# Side chains at a nanobody's interface with Immunity protein 53

The surface that this nanobody covered on Immunity protein 53 consisted of one face of a helix, a neighbouring strand and nearby loops. Nothing was tested at the bench, so all structures and effects on binding here are a model's predictions.

Target sequence: MIVRGWSNGSPRLSGAGYGLRLSAADRDQHFRREWTFVEIDLGPYGMTNVALSASFWRTCIELRCADVGHWLVAQQLAPWPKGAPPHLNLEHLGDARFRLTNQK

Starting nanobody: QLQLVESGGGLVQPGGSLRLSCEASGFTFRRIVDYWYRQAPGKQRELVAFIYGDGYTQYADSVKGRFTISRDNAKNTVYLQMNSLRPEDTAIYYCVTLVHRGGRFGEYWGKGTPVTVSS

In silico complex, binder last:
Amino acid sequence: MIVRGWSNGSPRLSGAGYGLRLSAADRDQHFRREWTFVEIDLGPYGMTNVALSASFWRTCIELRCADVGHWLVAQQLAPWPKGAPPHLNLEHLGDARFRLTNQK
Amino acid sequence: QLQLVESGGGLVQPGGSLRLSCEASGFTFRRIVDYWYRQAPGKQRELVAFIYGDGYTQYADSVKGRFTISRDNAKNTVYLQMNSLRPEDTAIYYCVTLVHRGGRFGEYWGKGTPVTVSS
Repeated sequence: MIVRGWSNGSPRLSGAGYGLRLSAADRDQHFRREWTFVEIDLGPYGMTNVALSASFWRTCIELRCADVGHWLVAQQLAPWPKGAPPHLNLEHLGDARFRLTNQK
Repeated sequence: QLQLVESGGGLVQPGGSLRLSCEASGFTFRRIVDYWYRQAPGKQRELVAFIYGDGYTQYADSVKGRFTISRDNAKNTVYLQMNSLRPEDTAIYYCVTLVHRGGRFGEYWGKGTPVTVSS
């Protein structure tokens, strides 16, 4: 699935205040309500766990994670100009496991 | 123990210059990016400049053309040359580094060095 980089109003290049934003359609297709977290494979940067907040199932469809923020920085994708977030590939590997890659 | 120690802050008049230094010690692994952040009293921390391991740099719009980030790898030191200083540059300046070690990211902050720009 294609996802967008997300940042809060005051993200730090240290990774805090970053994450991924999904569409409702991709959330409903790839995620299950009984999950409390998912695993994201960051390739050479290893695996990270991302908690699914109550807001993920409402209007704020965001996977918020400092290690995703670190990954975005390591890819030289963060920070980005306001209104121009990067587009990324979040591959569903099965169960609650995903892989994040830079869209080429 | 991994440490970042800032120095070179102080009191300076508007239009003046300062050079901040950030010496890293205990780092035996690759640093991905080094940053300068600042925080003015009562405000959120803001990014000032950063430099990647390959030498790529970026600056906040508010400091472009006035500030220059650089690194001396032999000394494990990152610099911020600040020229044409303005009162709005008054803040505590923090050195920060992002590393990846043992399959995990790590973020390390210095204690900060205060800079005051006033007439």

At the start, the binder's CDR3 lay against target helix residues D67, H70, W71 and V73 and strand residue Y45. CDR2 met the end of the helix around target V73 and Q76, while binder Y35 and Y37 touched L13 in a target loop. Each step made one change to the current lead, meaning the best design up to that point.

## The helix face and its flanking loops

F105L: a worse binder, by prediction. In the starting design, this CDR3 phenylalanine rested against target Y45, D67, H70 and W71, spanning strand and helix. The leucine variant could not be placed reliably, so its contacts were unknown. Leucine is also hydrophobic, which suggested that the ring's size and flat shape mattered.

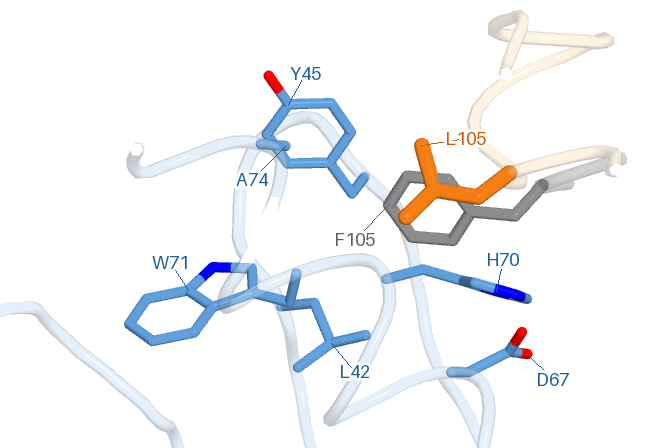
F105L overlaid on the earlier pose, with the old side chain gray, the new one orange and target residues, including Y45, H70 and W71, blue. The close-ups each come from a single predicted structure, whose polar contacts are dashed; the discussion ignores those that don't recur across predictions.

The E107D variant was predicted to bind the target worse. The CDR3 glutamate had leaned on target S14, and with aspartate the model found no dependable pose. The charge was unchanged, so the missing methylene may have cost the side chain some useful reach.

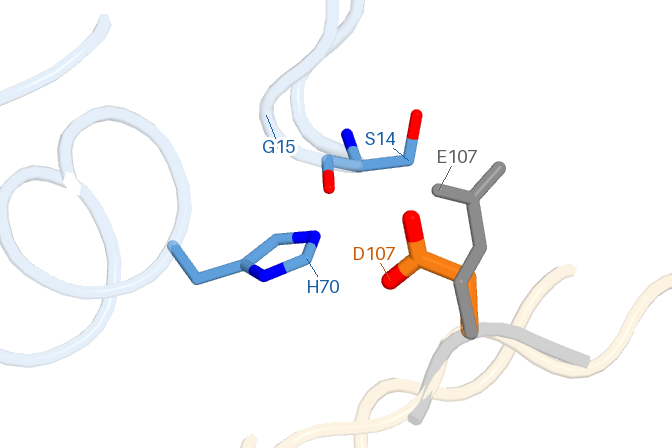
E107D superimposed on the earlier pose, near target S14, G15 and H70.

The Y56L variant was expected to bind on par with the current lead, and it was not kept. This CDR2 tyrosine had lain against target Q76, which leucine only grazed. Apparently the ring's contact contributed little.

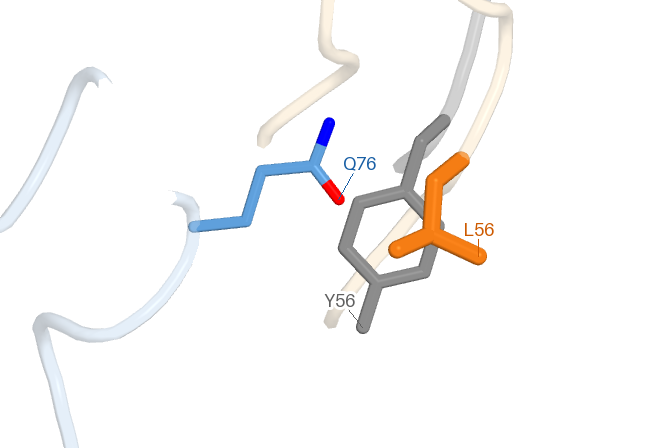
Y56L beside target Q76.

G103T: a weaker binder in the model. The CDR3 glycine had only brushed target Y45, and the variant's placement was uncertain, so contacts did not explain the result. Glycine allows backbone angles that threonine disfavors, and the loop may have needed them.

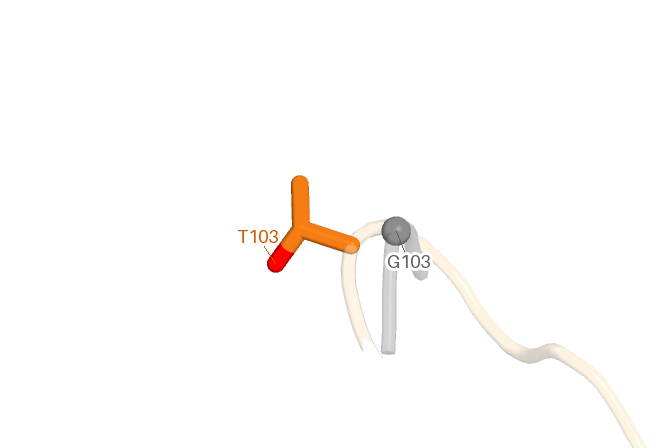
G103T, with no target residue near enough to be drawn.

The E107G variant bound worse in the calculation. It removed the side chain that had touched target S14, and no trustworthy pose emerged. Together with the aspartate result, this suggested that shortening the residue was costly whether or not the charge stayed.

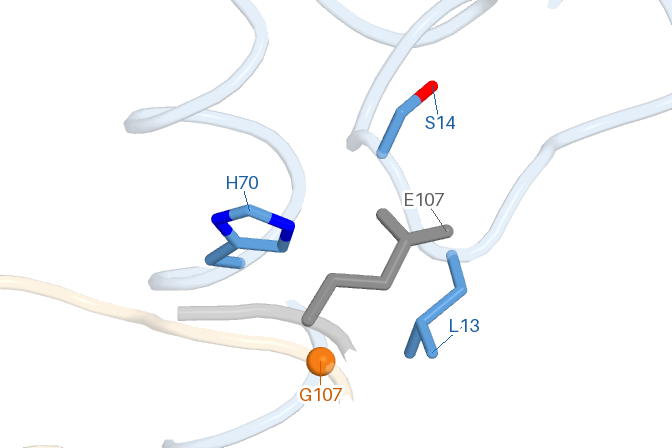
E107G with target L13, S14 and H70.

For Y52N, the prediction was weaker binding than the current lead, still the starting design. This CDR2 tyrosine had hydrogen-bonded to the backbone of target V73 while pressing against V73 and Q76. The variant had no settled pose. Asparagine can form hydrogen bonds too, but probably lacked the length and surface to do both jobs.

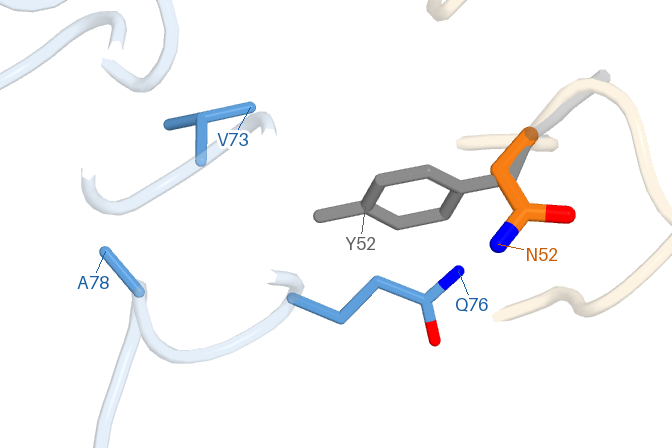
Y52N laid over the earlier pose, beside target V73, Q76 and A78.

E107I: a better binder, as modelled, and it became the current lead. Where glutamate had touched target S14, isoleucine settled against target L13, and binder framework residue W109 gained a contact with that leucine too. A plausible reading was that isoleucine extended the hydrophobic cluster around L13. Aspartate and glycine offer less nonpolar surface than glutamate and isoleucine offers more, which fitted all three outcomes.

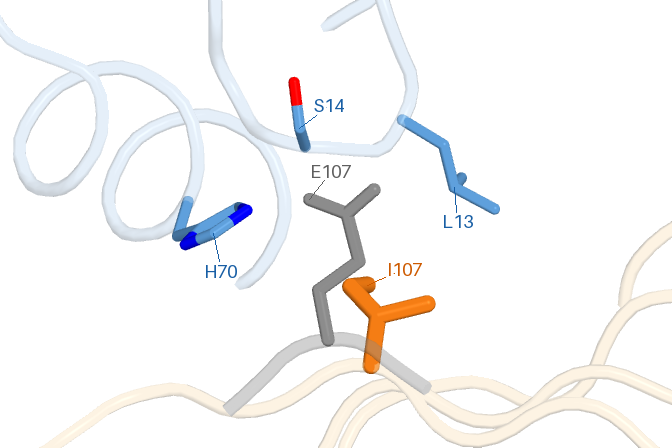
E107I alongside target L13, S14 and H70.

## Along the target helix

The V33L variant, built on the lead carrying I107, was predicted to bind far worse. The CDR1 valine had made only glancing contact with target V73, and leucine gave no reliable pose. So faint a contact did not explain so large a drop. Perhaps the longer side chain crowded its neighbours or unsettled the nanobody's own packing.

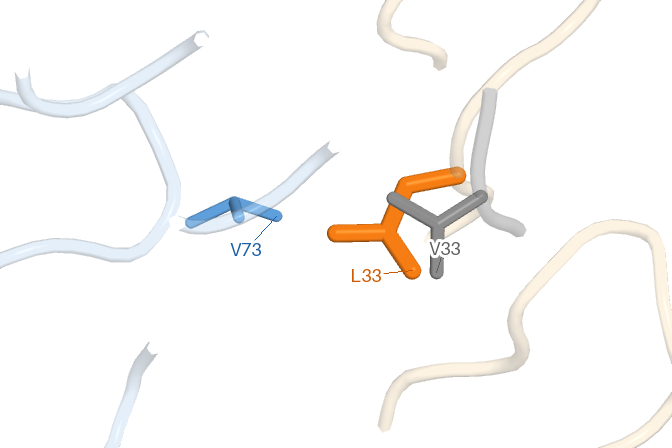
V33L next to target V73.

The L98D variant was expected to show much weaker binding than the current lead. This CDR3 leucine had covered target H70 and V73, whereas the variant could not be positioned with confidence. Burying a carboxylate against valine means stripping away its water with little in return, a likely source of the penalty.

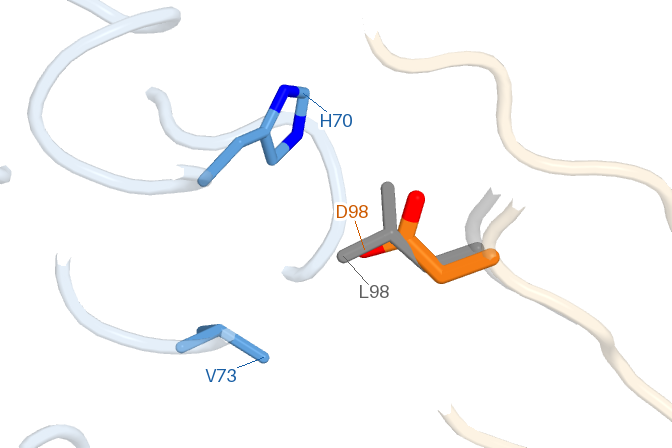
L98D overlaid on the earlier pose, with target H70 and V73.

F105Y: a far worse binder, according to the model. In the current lead, the phenylalanine contacted target Y45, D67 and H70, and adding just a hydroxyl left no convincing pose. The site may have had neither room nor a hydrogen-bond partner for a polar group at the ring's tip.

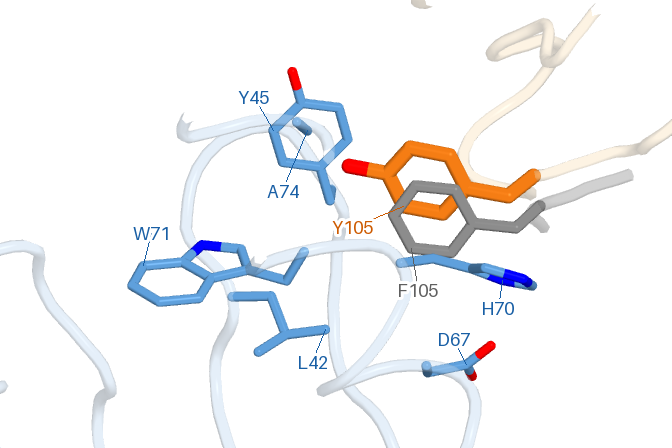
F105Y placed on the earlier pose, among target L42, Y45, D67, H70, W71 and A74.

The F105V variant was computed to bind far worse as well. Its placement was unresolved, but a short, branched valine could hardly have spanned target Y45, D67 and H70 as the ring had. With leucine and tyrosine also losing, the site appeared to select for both aromatic shape and a nonpolar tip.

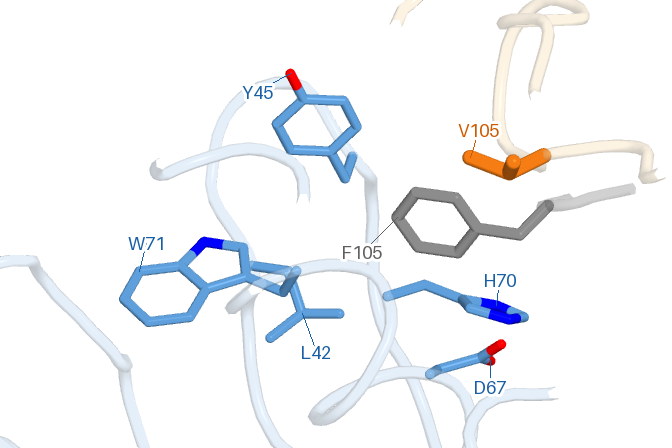
F105V superimposed on the earlier pose, near target Y45, D67, H70 and W71.

## Around target L13

The V96W variant was expected to bind about as well as the current lead, and it was not carried forward. Both residues at this CDR3 position touched target L13. With tryptophan, binder I107 gained a contact with target S14, while binder W109 lost its contact with L13. The added bulk seemed to trade one interaction for another.

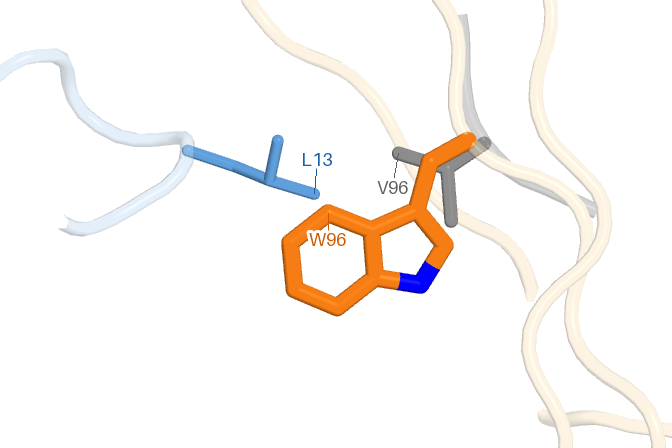
V96W beside target L13.

## CDR2 and the end of the helix

Y52L: a much poorer binder, by prediction. Tyrosine had supplied a hydrogen bond to the target V73 backbone, plus ring contact with V73 and Q76. Leucine's side chain cannot make that bond, and the variant found no dependable pose. Hydrophobicity alone was apparently not enough here.

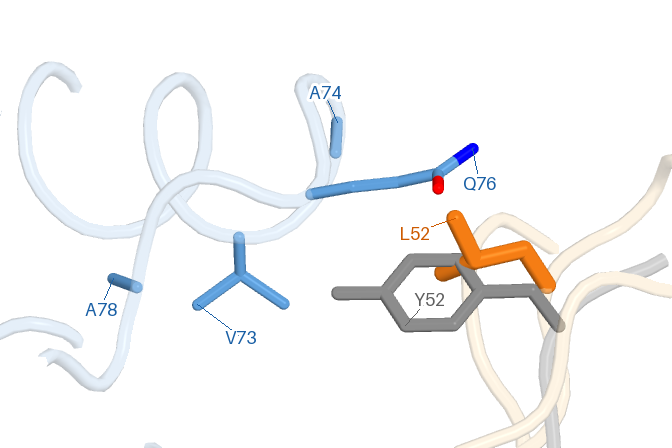
Y52L with target V73, A74, Q76 and A78.

The Y52N variant, this time made with I107 present, bound far worse than the current lead in the model. Again, no reliable arrangement replaced the tyrosine's hold on target V73 and Q76. The extra packing around target L13 did not seem to make this part of the interface dispensable.

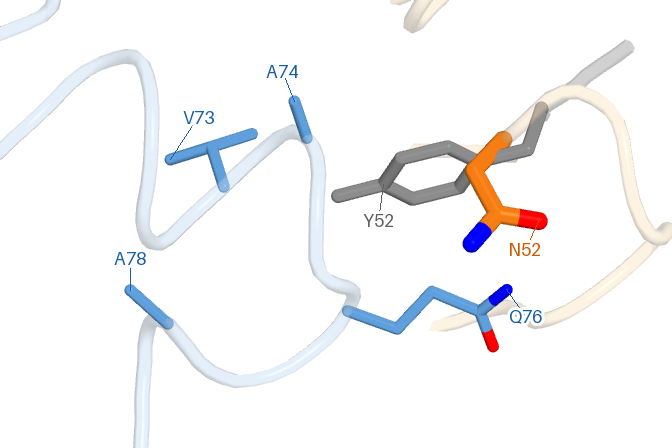
Y52N near target V73, A74, Q76 and A78.

The T57N variant was predicted to show stronger binding than the current lead, and it took over that role. Neither threonine nor asparagine at this CDR2 position made a persistent contact with the target, so the contacts offered no explanation. An indirect effect on the loop's shape was possible, but only a guess.

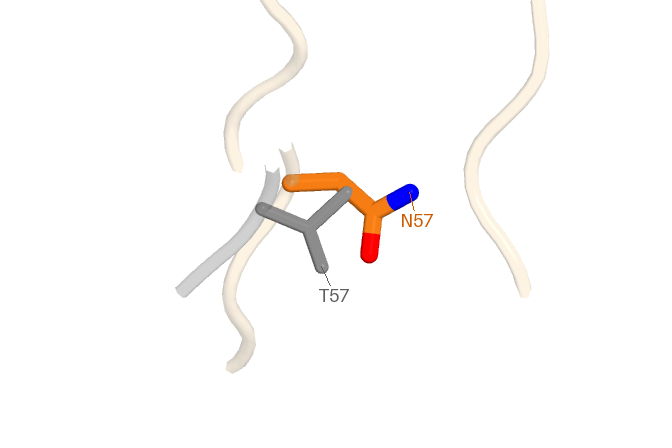
T57N, with no target residue close enough to show.

Y56R: a worse predicted binder than the lead, which now carried I107 and N57. Arginine kept the tyrosine's contact with target Q76 and added a hydrogen bond to it, but binder Y52 lost its bond to the target V73 backbone. Since leucine had been tolerated at position 56, that disturbance was a likelier cause than removal of the ring. A new hydrogen bond has to be weighed against whatever it displaces.

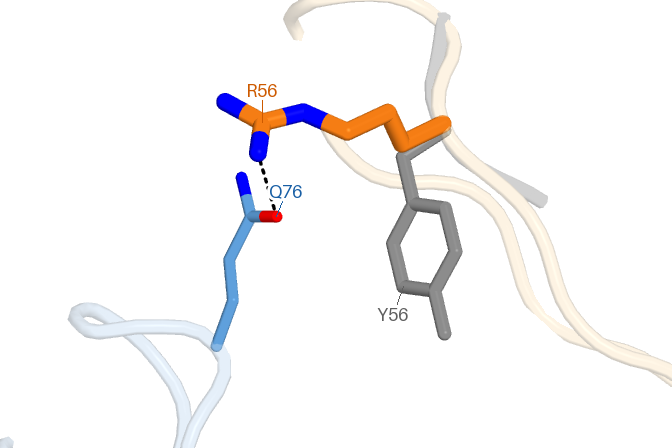
Y56R next to target Q76.

## The strand at target Y45

The H100F variant was modelled to bind the target better and became the current lead. The CDR3 histidine had rested against target Y45 and hydrogen-bonded to its backbone. Phenylalanine gave up the bond and kept the packing. Its larger, nonpolar ring may have suited the tyrosine better and cost less to take out of water, outweighing the lost bond.

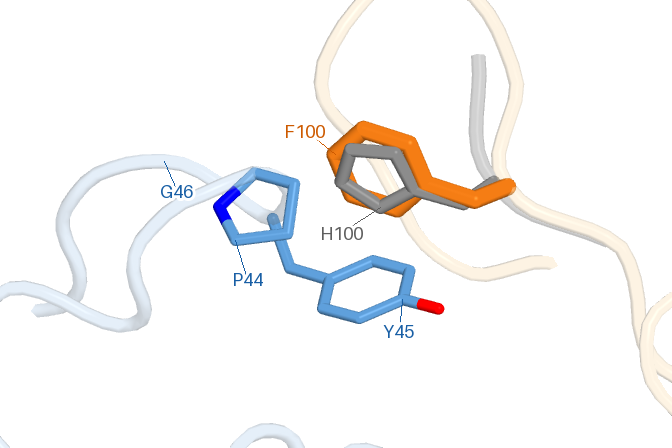
H100F with target P44, Y45 and G46.

## The whole interface

The best design overall combined E107I, T57N and H100F. It was predicted to bind far better than the start, and its interface was modelled with confidence.

Final nanobody: QLQLVESGGGLVQPGGSLRLSCEASGFTFRRIVDYWYRQAPGKQRELVAFIYGDGYNQYADSVKGRFTISRDNAKNTVYLQMNSLRPEDTAIYYCVTLVFRGGRFGIYWGKGTPVTVSS

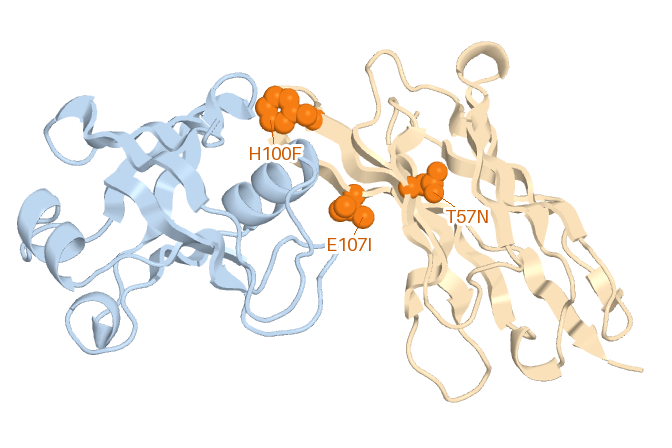
The final complex, with the target pale blue, the binder pale orange and the side chains changed by E107I, T57N and H100F as orange spheres.

For this target, the predictions favored a largely nonpolar CDR3: binder L98 against target H70 and V73, F105 between the helix and target Y45, and F100 against that same tyrosine. They also favored a hydrophobic residue at binder position 107, where isoleucine joined Y35, Y37 and W109 around target L13. In CDR2 they preferred Y52, with both its ring and its bond to the target V73 backbone, and N57 for reasons that stayed unclear. Binder D54 retained a hydrogen bond to target Q76, though no step tested its value.

There was some latitude at binder positions 56 and 96, which accepted leucine and tryptophan respectively. The changes to avoid in the binder, on these predictions, were aspartate at 98, smaller side chains or an added hydroxyl at 105, shortening 107 to aspartate or glycine, removing the ring at 52, arginine at 56, and extra bulk at V33 or G103, even though those two hardly reached the target.